The binder covers a stretch of β-sheet and its neighbouring loops on uS9, a protein of the small ribosomal subunit, here from Chlorobium phaeovibrioides. This surface mixes valines and a phenylalanine with charged and polar side chains, and a 65-residue miniprotein lays two helices across it.

Target sequence: MKEVIDTVGRRKTSVARVFMTPGKGRVIINKLPAEEYFKDEVKCRVALRPLVLAEKTEDFDIKVNVHGGGISGQSGAVSLAIARALAETDDSVRAVFKPERLLTRDPRMVERKKFGRKKARKSFQFSKR

Starting binder: SKYEEVELALNMVEDLLDDADFRDERARRWVELAFERYRREVERYGTPEQRRRFRRLLRRFRRRL

Predicted structure:
């Protein structure tokens, strides 16, 4: 593992940037402890979920800067950035993250495939299929 | 956008620089690695203002060494 890992995560209009080092589980978001930044326990848990699922809540110190969007988008952006950082340290965590879609930039992509309205005709996006 | 990503990179180096105890060699090393890692991105994608901010942050870092 390298000494430092820098990743980016995006959700909606939110962008999060993570700087992760070996440490003892300190997570700071925009200069505040994660629980103070998100206040809403559910959003905080969403943001930090990759650490819990990978069982690495006390292995790293993580500093996050997040910008844009609302709290829901920000929690998703942070989650994605952290998941990507963990995957760089230990590729085996991808198997843990895949069923939970933690490495997917927009988990709503599955719903977007329901093109019941006119946009379904954008058509020949082609790419070949 | 790249502007936003560069802004967050600049915020990150500033935060690390503000928080670091330079008597701690590992903390100093992590600040150094942050400047090295983000330099190329700021030079390639940063606005003139963002590049000036990076240079000011780098000067702050050098003065503490």
């Amino acid at each position: 593992m390298k000494e430092v890992i820098d990743t980016v995560g995006r959700r909606k209009t939110s962008v999060a940037r993570v700087f992760m080092t070996p440490g003892k589980g300190r997570v700071i978001i925009n200069k505040l402890p994660a629980e103070e930044y998100f206040k809403d326990e559910v959003k905080c848990r969403v943001a930090l979920r990759p650490l819990v699922l990978a069982e690495k809540t006390e292995d790293f110190d993580i500093k996050v800067n997040v910008h844009g969007g609302g709290i829901s988008g920000q929690s998703g952006a942070v989650s994605l950035a952290i998941a990507r950082a963990l995957a760089e340290t230990d590729d085996s965590v991808r198997a843990v993250f895949k069923p939970e879609r933690l490495l997917t930039r927009d988990p709503r992509m599955v719903e977007r495939k329901k093109f019941g309205r006119k946009k379904a005709r954008k058509s020949f996006q082609f790419s070949k299929r | 956008s790249k502007y936003e990503e560069v802004e967050l990179a600049l915020n990150m180096v500033e935060d690390l620089l503000d928080d670091a105890d330079f008597r701690d060699e590992r903390a100093r090393r992590w600040v150094e690695l942050a400047f090295e890692r983000y330099r190329r991105e700021v030079e390639r994608y940063g606005t003139p203002e963002q590049r000036r901010r990076f240079r000011r942050l780098l000067r702050r870092f050098r003065r503490r060494l």

Every structure and binding outcome here is a computed prediction, and none comes from an experiment. Each mutant is made from the parent, the best binder so far, and is compared with it.

## Position 8's neighbourhood: Leu16

The first mutant has tryptophan in place of Leu16, which lies in the binder's first helix against the target's Phe19 and Lys63. It is predicted to bind far more loosely than the parent. Tryptophan keeps both partners, but the binder's Asp19 loses its salt bridge to Lys63 and nearby contacts shift. The bulky ring probably disturbs the fit around it.

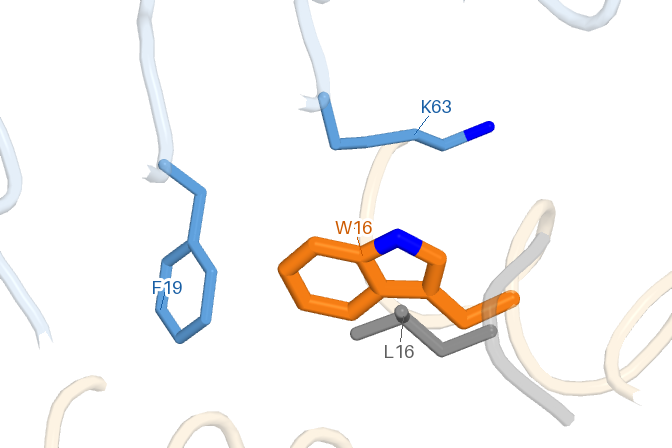
Tryptophan in place of Leu16 beside the target's Phe19 and Lys63, with the old side chain gray, the new one orange and target residues blue. Only one of the repeated predictions is pictured each time, with dashes for its possible hydrogen bonds; the text goes by what most predictions agree on, which may be fewer bonds.

## Glu4 to lysine

Lysine goes in place of Glu4, a first-helix residue that grazes the target's Val15 and His67. Predicted binding trails that of the parent. Lysine rests more fully on both residues, but it may bring an unwelcome positive charge near the target's Arg10.

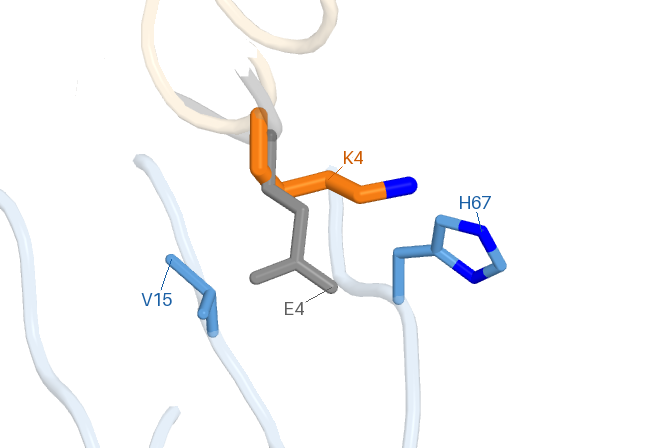
Lysine in place of Glu4, with the target's Val15 and His67.

## Asp15 to asparagine

Asp15 forms a salt bridge with the target's Lys31 and a hydrogen bond with its Asn65. With asparagine in its place, the binder is expected to bind much less avidly. The amide makes neither bond and only brushes Asn65. Since the two side chains are similar in size, the negative charge is probably what matters.

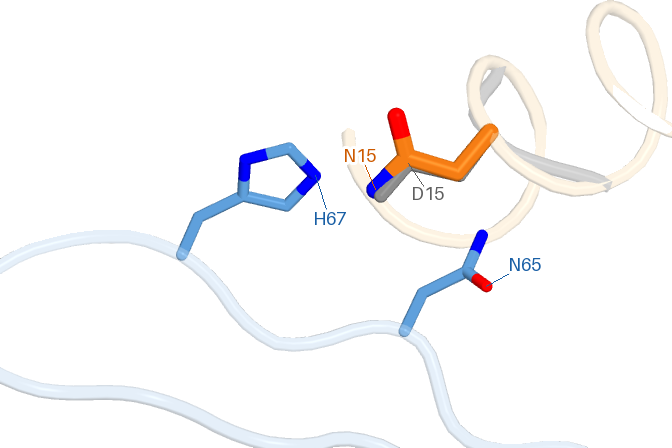
Asparagine in place of Asp15 near the target's Asn65 and His67, with the old binder overlaid on the new pose.

## Met12 to arginine

Arginine is put in place of Met12, which nestles among the target's Val18, Phe19, Lys63, Val64 and Asn65. This sequence is predicted to bind far more loosely, and no reliable pose emerges. A charge is probably costly to bury where methionine offers a flexible, nonpolar fit.

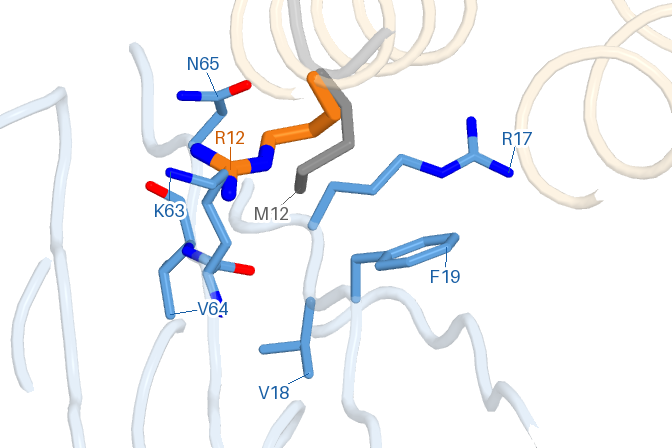
Arginine in place of Met12, overlaid on the parent's pose beside target residues including Val18, Phe19 and Lys63.

## Leu8 to phenylalanine

This mutant has phenylalanine in place of Leu8, whose target partners are Val15, Ala16, Arg17, Asn65 and His67. Computed binding falls far short of the parent's, and the binder's placement becomes uncertain. Both residues are hydrophobic, which suggests that the rigid ring is too large or poorly shaped for the space.

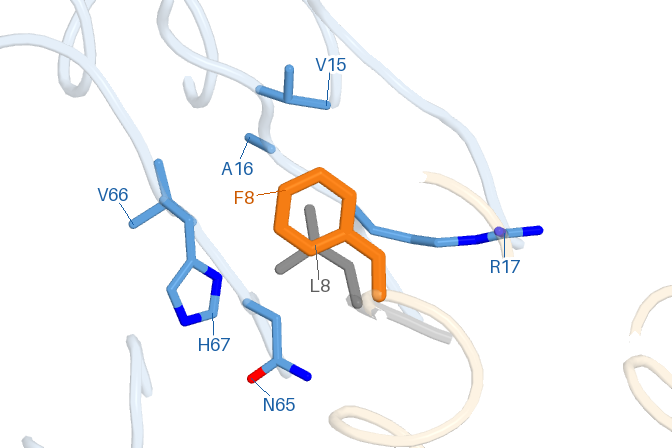
Phenylalanine in place of Leu8 among target residues including Val15, Arg17, Asn65 and His67.

## Glu5 to tyrosine

Glu5 lies against the target's Val8, pairs with its Arg10 and makes a backbone hydrogen bond to its Arg17. With tyrosine in place of Glu5, the prediction is less avid binding. The packing and backbone bond persist, but the salt bridge to Arg10 becomes a hydrogen bond, probably a poorer match for arginine's charge.

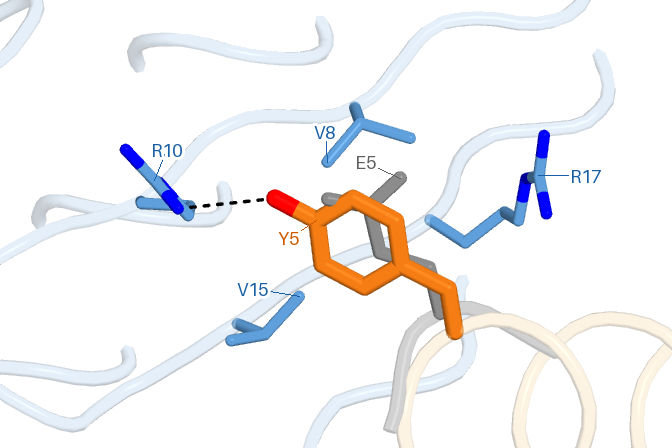
Tyrosine in place of Glu5, with the target's Val8, Arg10, Val15 and Arg17.

## Tyr38 to methionine

In the second helix, methionine goes in place of Tyr38, which hydrogen-bonds to the target's Asp6 and covers its Arg17 and Phe19. The mutant is predicted to bind more loosely. Methionine holds only Phe19, so losing the ring and hydroxyl seems to outweigh new contacts made by the first helix.

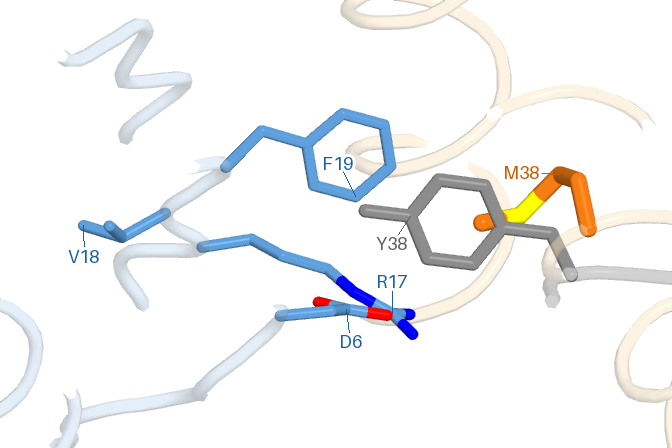
Methionine in place of Tyr38, with the target's Asp6, Arg17, Val18 and Phe19.

## Trp30 to tyrosine

Tyrosine is put in place of Trp30, a second-helix residue resting on the target's Thr21. Predicted binding surpasses that of the parent, and this mutant becomes the new parent. Tyrosine keeps Thr21 and also reaches the target's Val4, so its narrower ring may fit better between them.

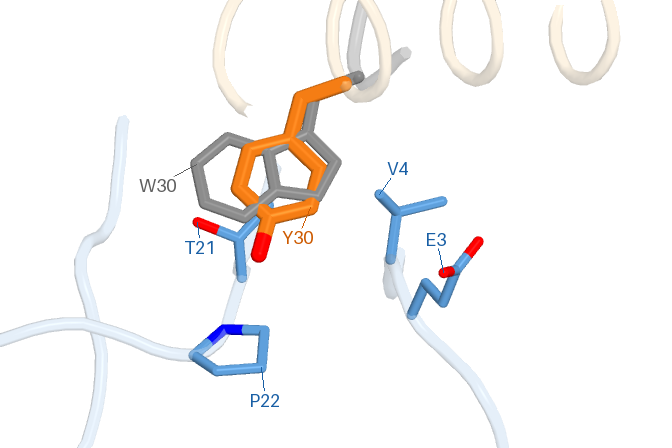
Tyrosine in place of Trp30, with the target's Glu3, Val4, Thr21 and Pro22.

## Tyr38 to phenylalanine

Phenylalanine in place of Tyr38 removes just the hydroxyl that bonds to the target's Asp6. With this mutation, the binder is expected to bind less avidly. The ring still meets the target's Asp6, Arg17 and Phe19. Methionine also lacks the hydrogen bond, which points to that bond as the common loss.

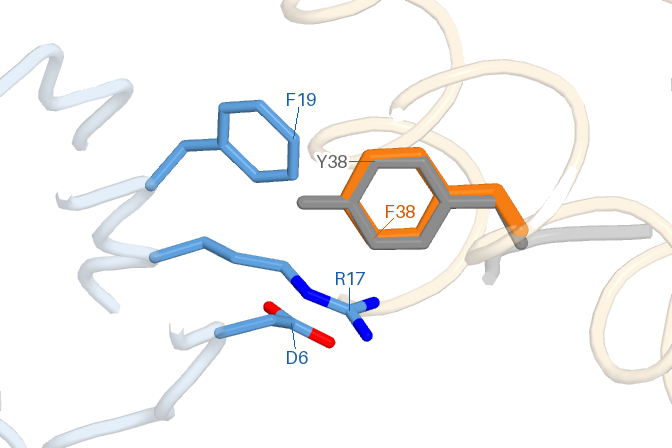
Phenylalanine in place of Tyr38, with the target's Asp6, Arg17 and Phe19.

## Arg29 to lysine

Lysine goes in place of Arg29, the second helix's salt-bridge partner for the target's Glu3. Binding is predicted to be about as tight as before, and the parent stays. Lysine finds no lasting target contact, suggesting that this bridge to a loop contributes little.

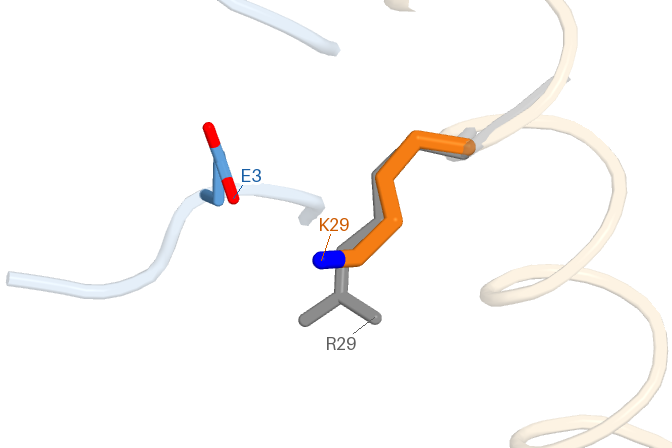
Lysine in place of Arg29, with the target's Glu3.

## Asp19 and Tyr30 to serine

This mutant has serine in place of both Asp19, which pairs with the target's Lys63, and Tyr30, which touches its Val4 and Thr21. Modelled binding trails the parent's. Both short side chains only skim the target. The lost salt bridge, the lost ring or both could be responsible.

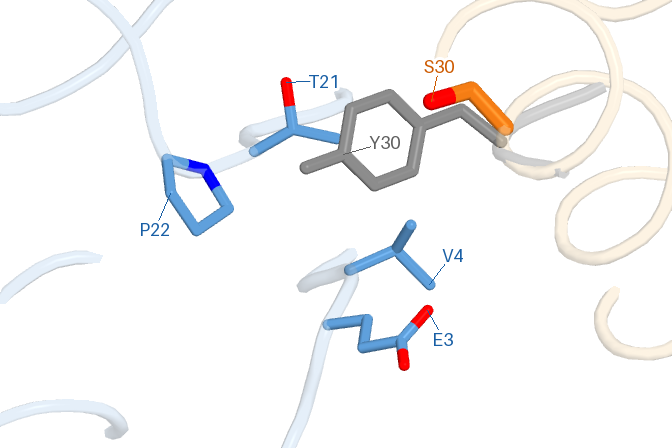
Serine in place of Tyr30, with the target's Glu3, Val4, Thr21 and Pro22.

## Glu5 to aspartate, Met12 to glutamate

Aspartate goes in place of Glu5, partner of the target's Arg10, and glutamate in place of Met12, beside the target's Val18 and Phe19. With both, the binder is expected to bind far less avidly, and it takes no dependable pose. A buried charge at position 12 would echo the arginine result, though the shorter acid at position 5 may contribute.

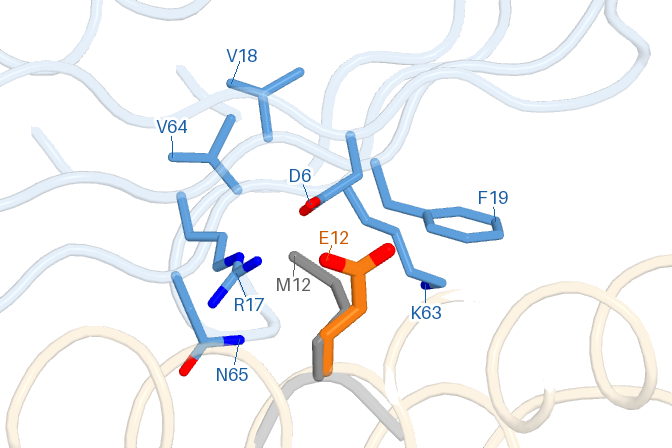
Glutamate in place of Met12, overlaid on the parent's pose beside target residues including Val18, Phe19 and Lys63.

## Glu5 to isoleucine, Asn11 to tyrosine

Here isoleucine stands in place of Glu5, which meets the target's Val8 and Arg10, and tyrosine in place of Asn11, which grazes its Asn65. The sequence is predicted to bind more loosely. Isoleucine keeps Val8 but loses Arg10, and tyrosine gains nothing. The missing salt bridge is a plausible cause, although neither mutation is isolated.

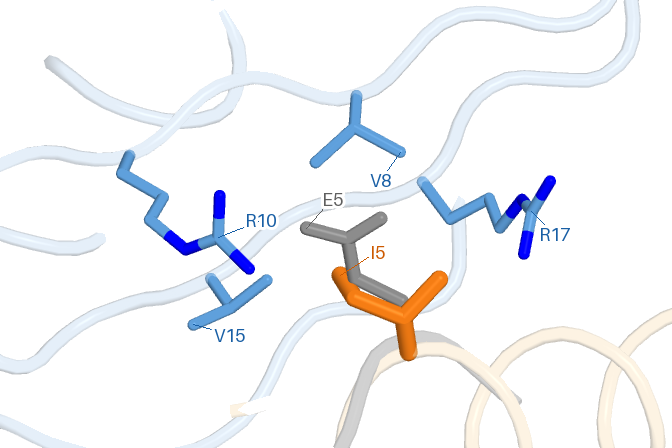
Isoleucine in place of Glu5, with the target's Val8, Arg10, Val15 and Arg17.

## Asp18 to glutamate

Glutamate is put in place of Asp18, which forms a salt bridge with the target's Lys31. Predicted binding resembles that of the parent, which is retained. The bridge survives, presumably because a flexible lysine can reach an acid of either length.

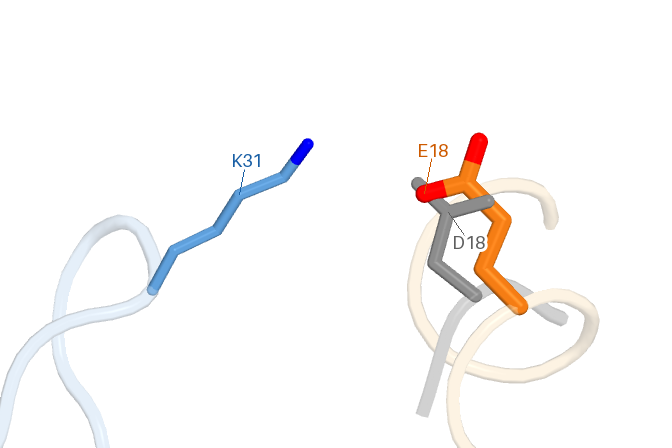
Glutamate in place of Asp18, with the target's Lys31.

## Leu16 to methionine, Glu41 to tryptophan

Methionine goes in place of Leu16, against the target's Phe19 and Lys63, and tryptophan in place of Glu41, which pairs with its Arg17 but lies near its like-charged Asp6. The prediction is much less avid binding. Methionine keeps leucine's partners, while tryptophan leans on Arg17 and hydrogen-bonds to Asp6. Losing the salt bridge or leucine's shape may be to blame.

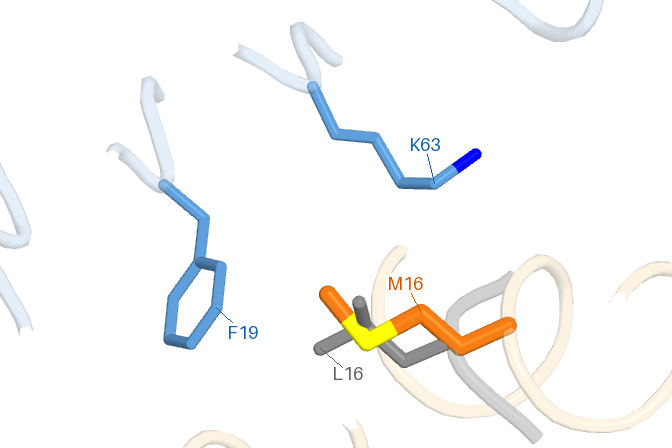
Methionine in place of Leu16, with the target's Phe19 and Lys63.

## Glu4 to phenylalanine, Ala34 to glutamate

This mutant has phenylalanine in place of Glu4, which now pairs with the target's Arg10, and glutamate in place of Ala34, which sits on its Phe19. It is predicted to bind far more loosely, with no trustworthy pose. One mutation removes a salt bridge and the other probably crowds a charge against an aromatic ring, but their effects cannot be separated.

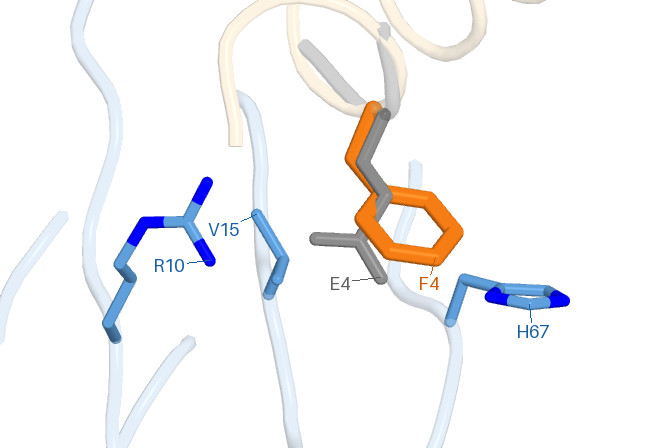
Phenylalanine in place of Glu4, overlaid on the parent's pose beside the target's Arg10, Val15 and His67.

## Leu33 to isoleucine

Isoleucine is put in place of Leu33, which touches the target's Glu3 and Val4. Computed binding surpasses the parent's, and the mutation is carried forward. Isoleucine touches only Val4, and the binder's Arg29 lets go of Glu3. Elsewhere, the binder's Asn11 settles on the target's Asn65, and its Glu41 no longer lies close to the target's Asp6. These shifts may help, but the contacts give no clear explanation.

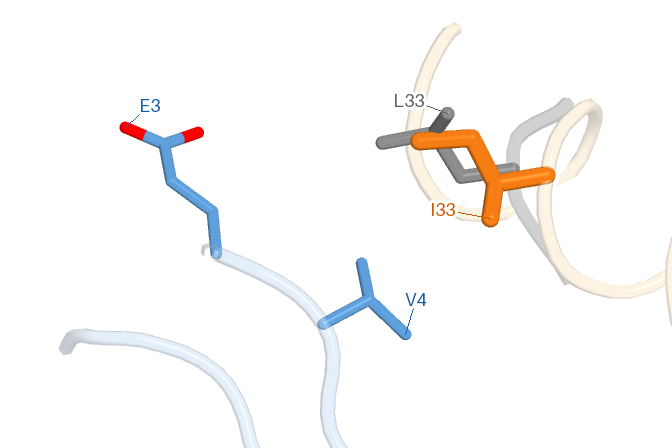
Isoleucine in place of Leu33, with the target's Glu3 and Val4.

## Val13 to leucine, Val31 to isoleucine

Leucine goes in place of Val13 and isoleucine in place of Val31, one in each helix, where neither valine has a lasting target contact. With both, the binder is expected to bind more avidly, and the pair is kept. The new residues also stay clear of the target, though the binder's Glu4 and Arg29 regain their salt bridges and its Glu41 again nears the target's Asp6. Larger side chains may improve packing within the binder, but neither can be credited alone.

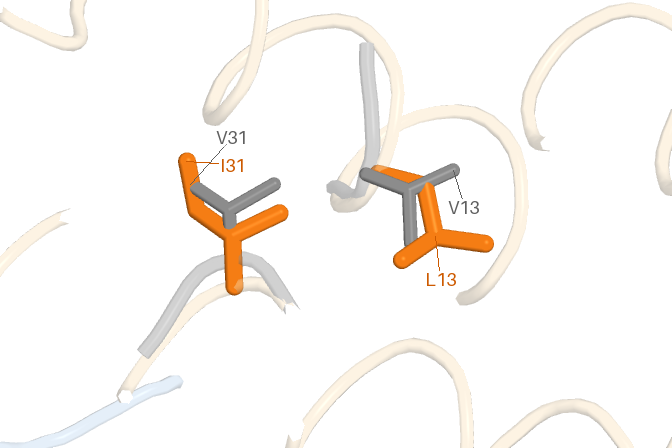
Leucine in place of Val13 and isoleucine in place of Val31, with no target residue close enough to draw.

## What the target favors

The best design carries Leu13, Tyr30, Ile31 and Ile33. It is predicted to bind far better than the starting binder, with a confidently modelled interface.

Final binder: SKYEEVELALNMLEDLLDDADFRDERARRYIEIAFERYRREVERYGTPEQRRRFRRLLRRFRRRL

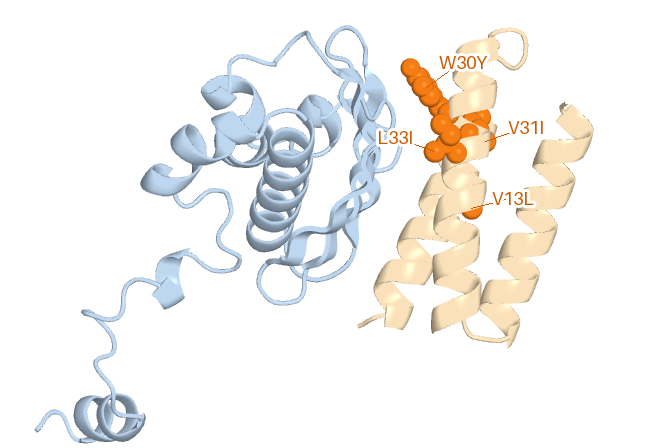
The final complex, with the target pale blue, the binder pale orange and the side chains that differ from the start as orange spheres.

The predictions favor nonpolar side chains of moderate size along the binder's first helix: Leu8 over the target's Val15, and Met12 and Leu16 by its Phe19. Around these they favor acids facing the target's basic residues, most clearly Asp15 at Lys31 and Glu5 at Arg10. The binder's Glu4, Asp19 and Glu41 fit this pattern on less direct evidence, and either acid serves at position 18.

On the second helix, they favor tyrosine at position 38 for its hydrogen bond to the target's Asp6, and Tyr30 and Ile33 against the target's Val4. Leu13 and Ile31 help as a pair from outside the interface, while the salt bridge from position 29 appears dispensable.

The predictions argue against large rings at binder positions 8 and 16, a charge at 12, a positive charge at 4, and neutral replacements for the acids at 5 and 15. Glutamate at 34 is also suspect, though it appears only alongside another mutation.